The target is a DUF4258 domain-containing protein from a Chloroflexota bacterium. Its site spans a set of strands, their adjoining loops, one side of a helix and the C-terminal end of the chain shown. The binder is an antibody Fv.

Target sequence: MVEGGELRYSRHANERMAAQGITREMVAAALSAPDVTVEGDTATEYNTPVGDRMMRVVVATRRDPRIVVTVYWLET

Starting design: VH: EVQLVESGGGLVQPGGSLRLSCAASGYTSDDNYMNWVRQAPGKGLEWVGMIMEYVLNTRYNQKFKDRFTISVDKSKNTLYLQMNSLRAEDTAVYYCARDDLSDNGGVMEYWGQGTLVTVSS VL: DIQMTQSPSSLSASVGDRVTITCRASKTLYNVLAWYQQKPGKAPKLLIYSASSLQSGVPSRFSGSGSGTDFTLTISSLQPEDFATYYCQQDAFRQVTFGQGTKVEIK

Computed backbone of the complex, before any changes:
């Protein structure tokens, strides 16, 4: 698990970010001003447009510091 | 190749319960959303809900949230839909569908053939 | 919360016709929208993702366009195997939503 200030990144999230060219700056920006926030039972999903694509960031609930579980580009 | 096979459908009385299964094979990780989608006879597609296999996070169509529960058994590669307090309007073919997050996400790339649930007295 | 309205609800067409189906969303989807094809008795099949990207294995006569709230699926020259029902779908908001479907029938 990787830490980034008050926001930590799981090993899984780091692997996907590397594979998909997603930076921590992009994730932090997405979390600061999301277009859509969807609260689930174990995680919250944040959807934010980045350029002409839509990014979804999945953050585990009930954790301090918060943990980014995964992130990916939406296609629908 | 990814294959999804639903089972557990059948005839059930109103007020009854039924558990549907979706056996999955041919995929290499739990990095996915698994969905239930239903289709009443002669009607369109209606999303029931989904579960992210990696963290077991669930999202539901609010219409079903109080009666239907989605779960997964990772050791059996099997998705479940527990349906309670069934009504005639729940009669439909129930599909499982996989959103494979190994690339980009949000699309249901793989579908099973469906299992029919009939709720009738 | 998001309504997805397809037009028309059904249409009749001949082999070789150009067919256009529209999907209108009640909120902007930007470019994140998918199109599915479903034949009677079969599961849906993904055709288009990200509004305009063709899924692998889908014939090039299928194309998607649009962004925001108005999206179009076009079949440039209808083939016998294209008689089916078509659905648009989004997952950018709280719930996954399908359009009500457009049935394409042989004339």

Binder residues carry H: for the heavy chain or L: for the light chain, and target residues have no prefix. Numbering runs sequentially along each chain and follows no antibody scheme. All structures and binding effects here are computed, and none has been measured. Each design is compared with the baseline, the best design up to that point.

Is L:R94Q a gain, a loss or neutral for binding?

Prediction: A gain. In CDR-L3, the arginine only grazes T37 and V38. Glutamine, shorter and uncharged, rests against V38 and hydrogen-bonds to the backbone of E39, which suggests that an amide suits this stretch of strand. The heavy chain also adds contacts with E45, V58 and D41. L:R94Q joins the baseline.

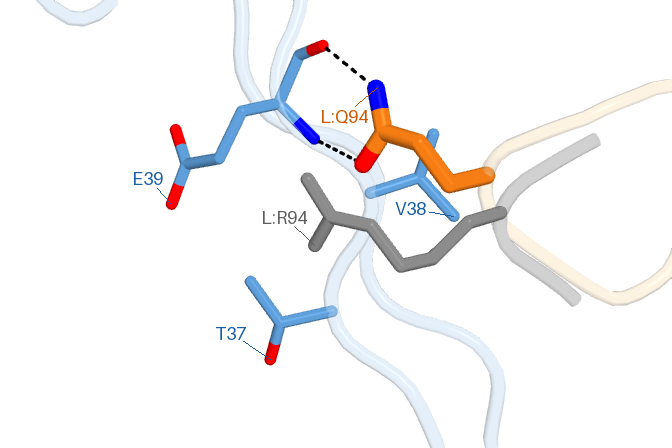
L:R94Q beside T37, V38 and E39, with the old side chain gray, the new one orange and target residues blue. Only one of the repeated predictions is pictured each time, with dashes for its possible hydrogen bonds; the text follows the consensus of the predictions, so the two can differ.

How does binding shift, if at all, with L:Q94N?

Prediction: It shifts downward. Asparagine keeps the amide but is one methylene shorter. It loses both the packing against V38 and the hydrogen bond to E39, and merely brushes V36, T37 and V38. Reach therefore appears to matter along with the polar group. The baseline keeps L:Q94.

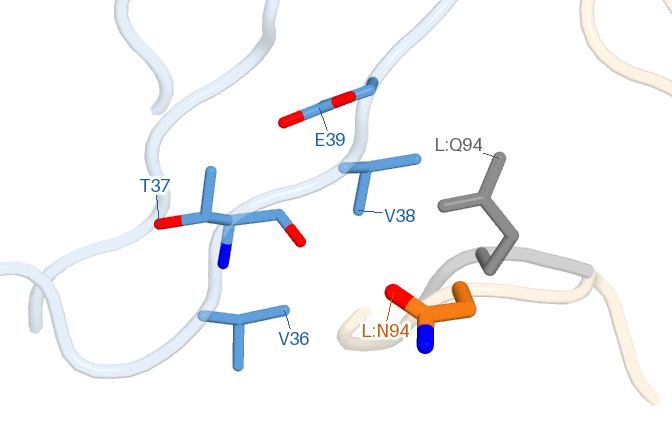
L:Q94N with target residues V36 through E39.

Does H:Y33L reduce the binder's affinity for the target?

Prediction: Yes, computed affinity decreases. This CDR-H1 tyrosine lies against E45 and hydrogen-bonds to it. Leucine has no hydroxyl to offer a carboxylate and makes only a glancing contact with Y72. Hydrogen bonds to D35, D41 and D52 also disappear, although a few new contacts form, so the cost may extend beyond E45. The tyrosine stays.

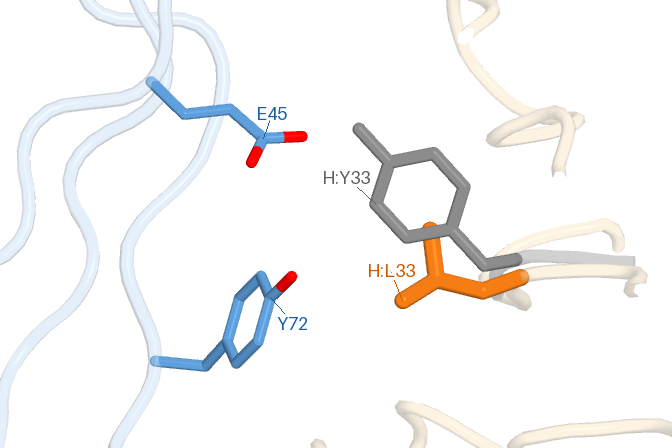
H:Y33L with E45 and Y72.

Does H:T58Y make the binder hold the target better?

Prediction: No, it is expected to bind far worse. In CDR-H2, the threonine hydrogen-bonds to the loop residue D41 through both backbone and side chain. The variant cannot be placed reliably on the target, so its contacts are unknown. A large aromatic ring may disturb the close approach of the two loops. The baseline is unchanged.

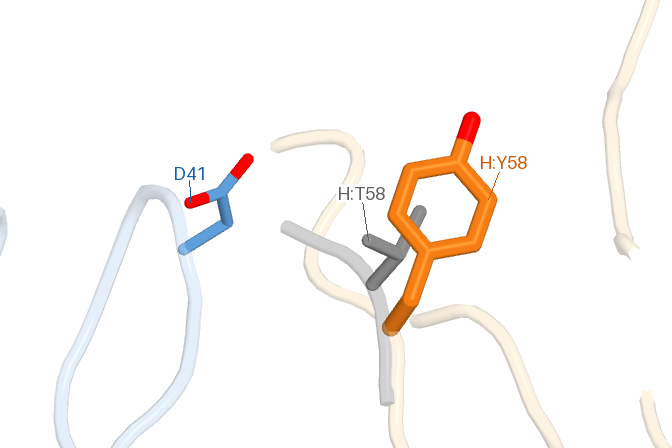
H:T58Y with D41.

Does L:D91Y count as a gain, a loss or neutral for binding?

Prediction: A large loss. The CDR-L3 aspartate forms a salt bridge with R56, along with backbone hydrogen bonds to R56 and T76. Tyrosine removes the negative charge and adds considerable bulk. Either could be responsible, and the modelled complex is too uncertain to tell them apart. L:D91 is retained.

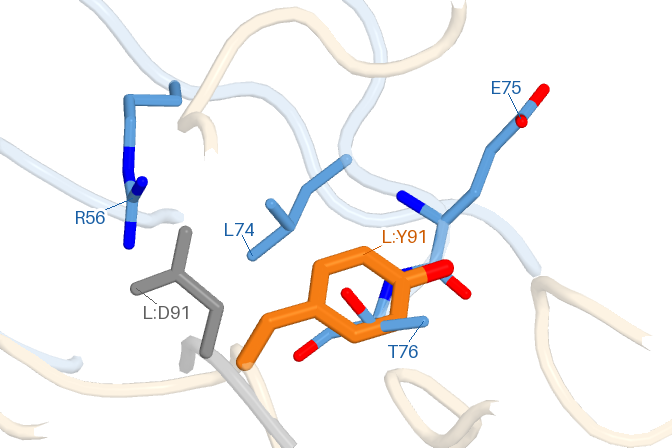
L:D91Y laid onto the earlier design's pose, with R56, L74, E75 and T76.

Which way, if any, does H:G106S move binding?

Prediction: Sharply downward. This CDR-H3 glycine makes a backbone hydrogen bond to T76, and no trustworthy arrangement emerges with serine. Glycine fits tight spaces and adopts backbone angles that other residues find costly, so even a small side chain might crowd the interface or reshape the loop. The baseline keeps glycine.

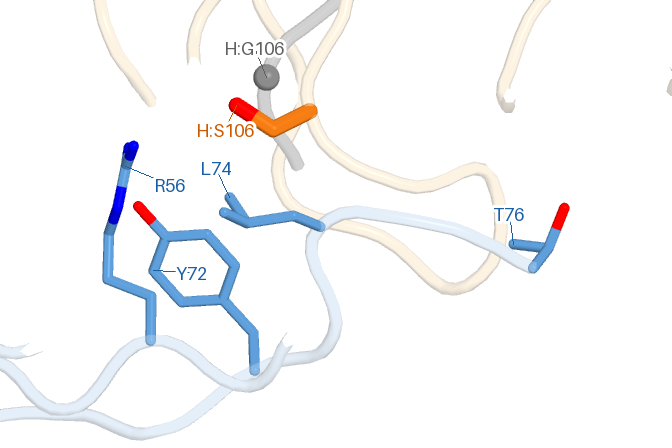
H:G106S with R56, Y72, L74 and T76.

Does L:A92L lower affinity for the target?

Prediction: No, modelled affinity increases. Alanine at this CDR-L3 position contributes backbone hydrogen bonds to N47 and T76. Leucine keeps the first and lays its larger side chain against N47 and M54, while L:V32 also meets M54. Better burial of this nonpolar methionine is a plausible source of the gain.

Contacts at the target's end rearrange too. L:L33 and L:S50 gain backbone hydrogen bonds to E75, while H:N104 stops packing there, and L:L92, H:G106 and H:V107 give up contacts with T76. The glycine's hydrogen bond thus looks dispensable, which points to space or loop shape as the trouble with H:G106S. L:A92L is carried forward.

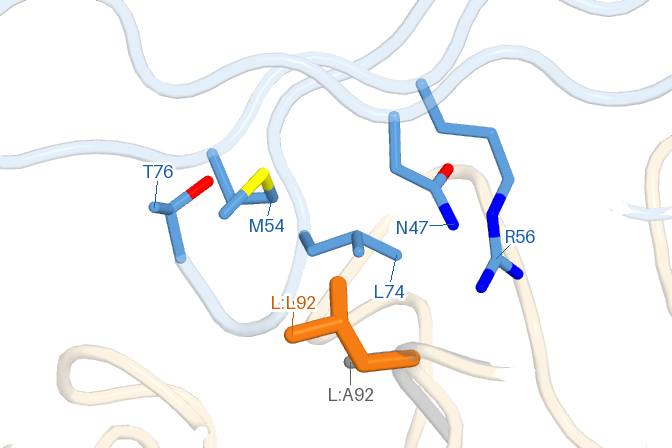
L:A92L with N47, M54, R56, L74 and T76.

Does L:S50I improve binding?

Prediction: No, predicted binding is worse. The CDR-L2 serine makes two hydrogen bonds with E75, one from its hydroxyl to the target's backbone. Isoleucine only leans against E75, and H:G105 loses its backbone bond to that residue as well. Nonpolar contact seems a poor exchange for these bonds. Serine remains in the baseline.

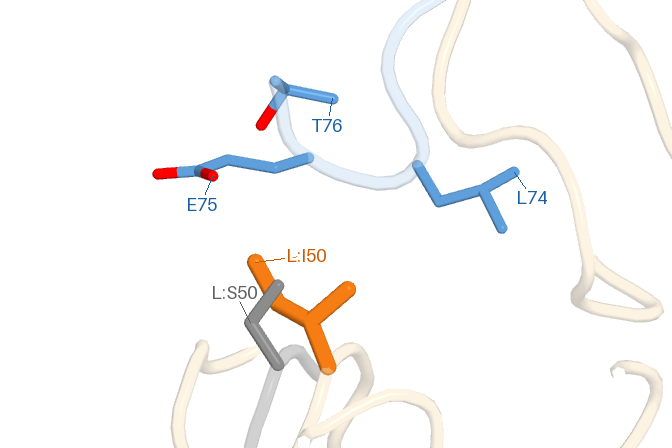
L:S50I with L74, E75 and T76.

For binding, is H:L101P best labelled a gain, a loss or neutral?

Prediction: A gain. The CDR-H3 leucine sits against Y72 and makes a backbone hydrogen bond to R16. Proline keeps the Y72 contact, packs against R16 and makes its backbone bond to Q20 instead. Its ring restricts the backbone and may hold the loop in a shape suited to the helix.

Nearby, H:D30 takes over the hydrogen bond to H12 from H:D31, which now engages T70 as H:M52 leaves it. These shifts may contribute too. H:L101P enters the baseline.

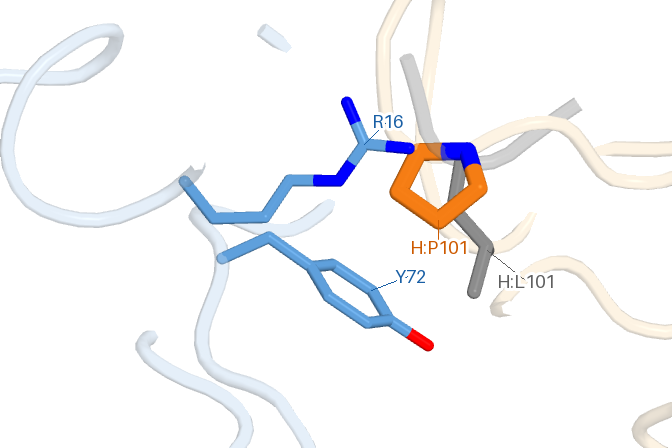
H:L101P with R16 and Y72.

How does binding respond, if at all, to L:S50Y?

Prediction: It shifts downward. Tyrosine spreads across L74, E75 and T76 but gives up both of serine's hydrogen bonds with E75. The bond from H:P101 to Q20 is also lost. As with isoleucine, a larger side chain fails to make up for the polar contacts, suggesting that the hydroxyl is useful when held close to the backbone. L:S50 stays.

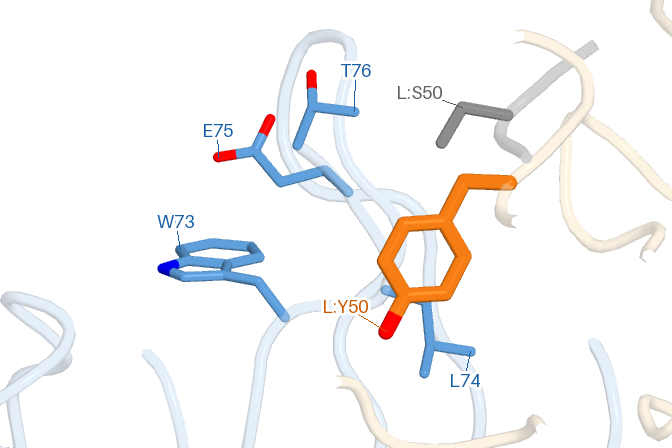
L:S50Y with target residues W73 through T76.

Does H:V55I weaken affinity?

Prediction: No, computed affinity seems steady. Both residues at this CDR-H2 position make a backbone hydrogen bond to T42 and nestle against V69. Both are nonpolar and beta-branched, and the extra carbon finds no new partner, which probably explains the similar result. The baseline keeps valine.

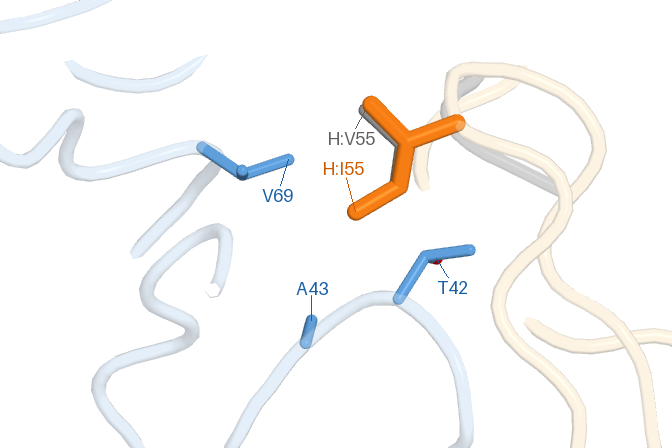
H:V55I with T42, A43 and V69.

Does the binder do better against the target with L:Y49H?

Prediction: No, expected binding stays about the same. This framework tyrosine touches E75 and T76, whereas the smaller histidine ring reaches only E75. Its contact with T76 apparently contributes little. The substitution is not adopted.

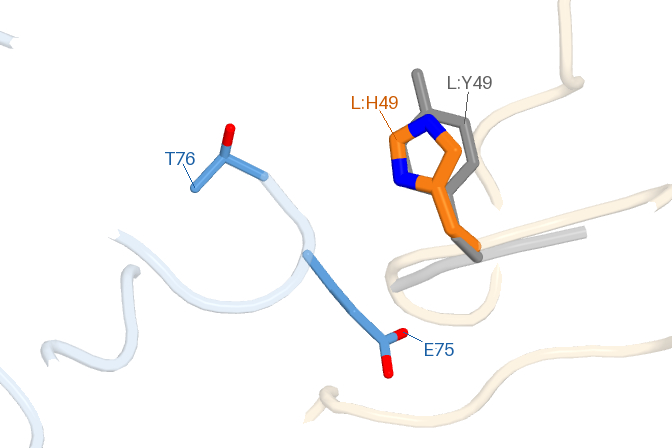
L:Y49H with E75 and T76.

Is the effect of L:Y49F on binding a gain, a loss or neutral?

Prediction: Neutral. Phenylalanine drops the hydroxyl and preserves the packing against both E75 and T76. Together with the histidine design, this suggests that a ring beside E75 is sufficient. Added contacts from H:N104 to E75 and from L:Q94 to E39 bring no clear benefit, and L:Y49 remains.

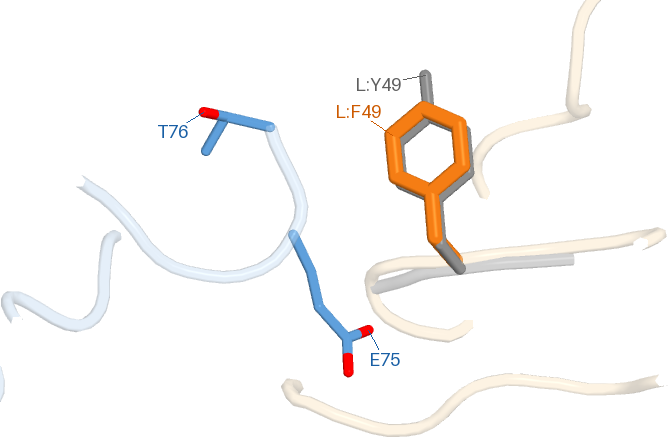
L:Y49F with E75 and T76.

What shift in binding, if any, comes with H:D31E?

Prediction: Essentially none. In CDR-H1, glutamate preserves aspartate's salt bridge with R16 and its hydrogen bond and packing with T70, but no longer lies against H12. Neighbouring residues trade some contacts as well. The position seems to tolerate either length of acidic side chain, perhaps because the arginine is flexible. The baseline retains H:D31.

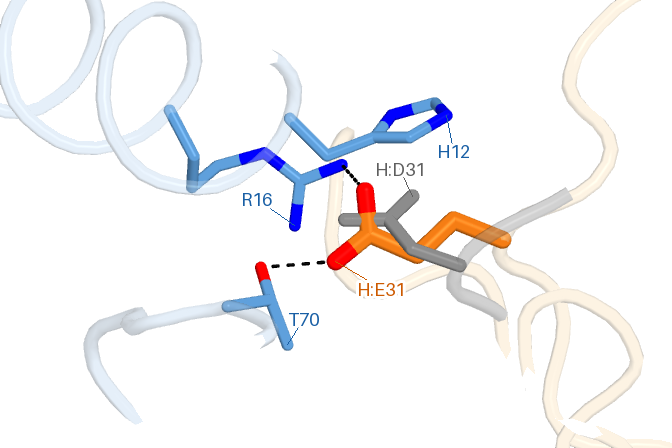
H:D31E with H12, R16 and T70.

Does H:D103H cost the binder any affinity?

Prediction: No, modelled affinity is about level. The CDR-H3 aspartate hardly reaches T76, while histidine forms hydrogen bonds with it through the backbone. H:T58 also regains bonds to D41. These added contacts do not explain the flat outcome, and they show why more hydrogen bonds need not mean a better design. H:D103 is kept.

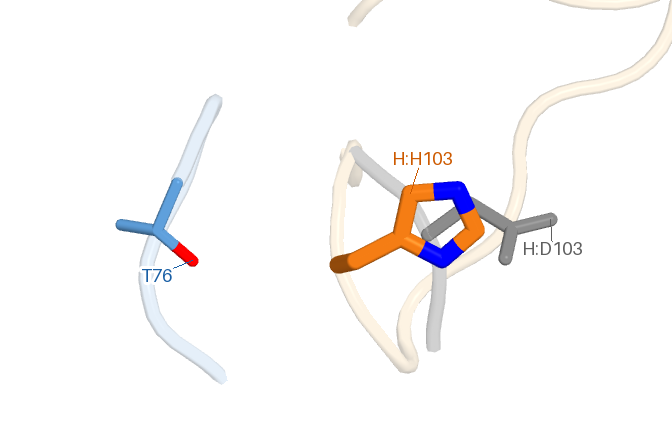
H:D103H with T76.

Does H:V55Q strengthen binding?

Prediction: No, computed binding is far worse. Valine's contacts with T42 and V69 are gone, and the binder adopts a different pose in which glutamine only skims G5. Since isoleucine is tolerated here, the likely problem is a flexible polar side chain where a branched nonpolar one meets V69. The baseline stands.

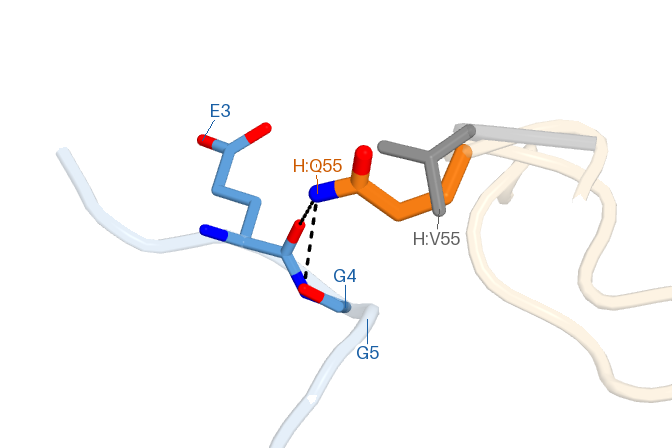
H:V55Q with E3, G4 and G5, the old binder laid onto the new pose.

The best design overall is L:R94Q/L:A92L/H:L101P. It is predicted to bind far better than the starting design, and its interface is modelled with confidence.

Final design: VH: EVQLVESGGGLVQPGGSLRLSCAASGYTSDDNYMNWVRQAPGKGLEWVGMIMEYVLNTRYNQKFKDRFTISVDKSKNTLYLQMNSLRAEDTAVYYCARDDPSDNGGVMEYWGQGTLVTVSS VL: DIQMTQSPSSLSASVGDRVTITCRASKTLYNVLAWYQQKPGKAPKLLIYSASSLQSGVPSRFSGSGSGTDFTLTISSLQPEDFATYYCQQDLFQQVTFGQGTKVEIK

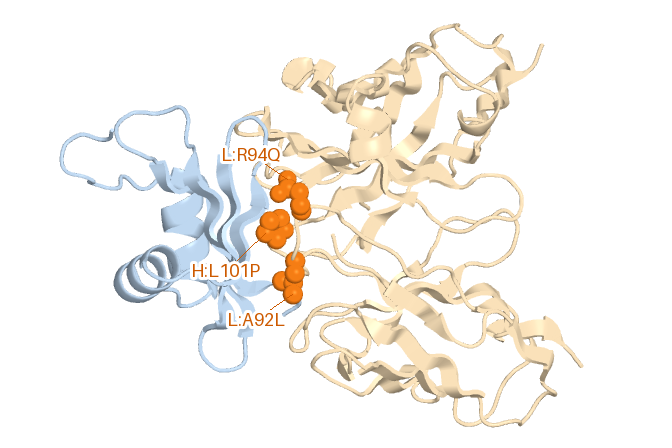
The whole final complex, with the target pale blue, the binder pale orange and the side chains that differ from the start as orange spheres.

The predictions favor a binder whose CDR-L3 fits closely against the target's strands. That means aspartate at L:91 opposite R56, leucine at L:92 over N47 and M54, and glutamine at L:94, long enough to reach V38 and the E39 backbone. Near the target's end, they favor a small hydrogen-bonding serine at L:50 beside E75.

On the heavy chain, they favor tyrosine at H:33 for E45, a branched nonpolar residue at H:55 for V69, and threonine at H:58 beside D41. CDR-H3 does best with proline at H:101 against R16 and Y72, and with glycine kept at H:106. There is latitude among the rings tried at L:49, between the two acids at H:31, and between aspartate and histidine at H:103.

The largest predicted penalties come from tyrosine at H:58 or L:91, serine at H:106 and glutamine at H:55, so bulk at the first three and polarity at the last look most worth avoiding. The predictions also argue against shortening L:94, or trading the hydrogen bonds of H:33 and L:50 for packing alone.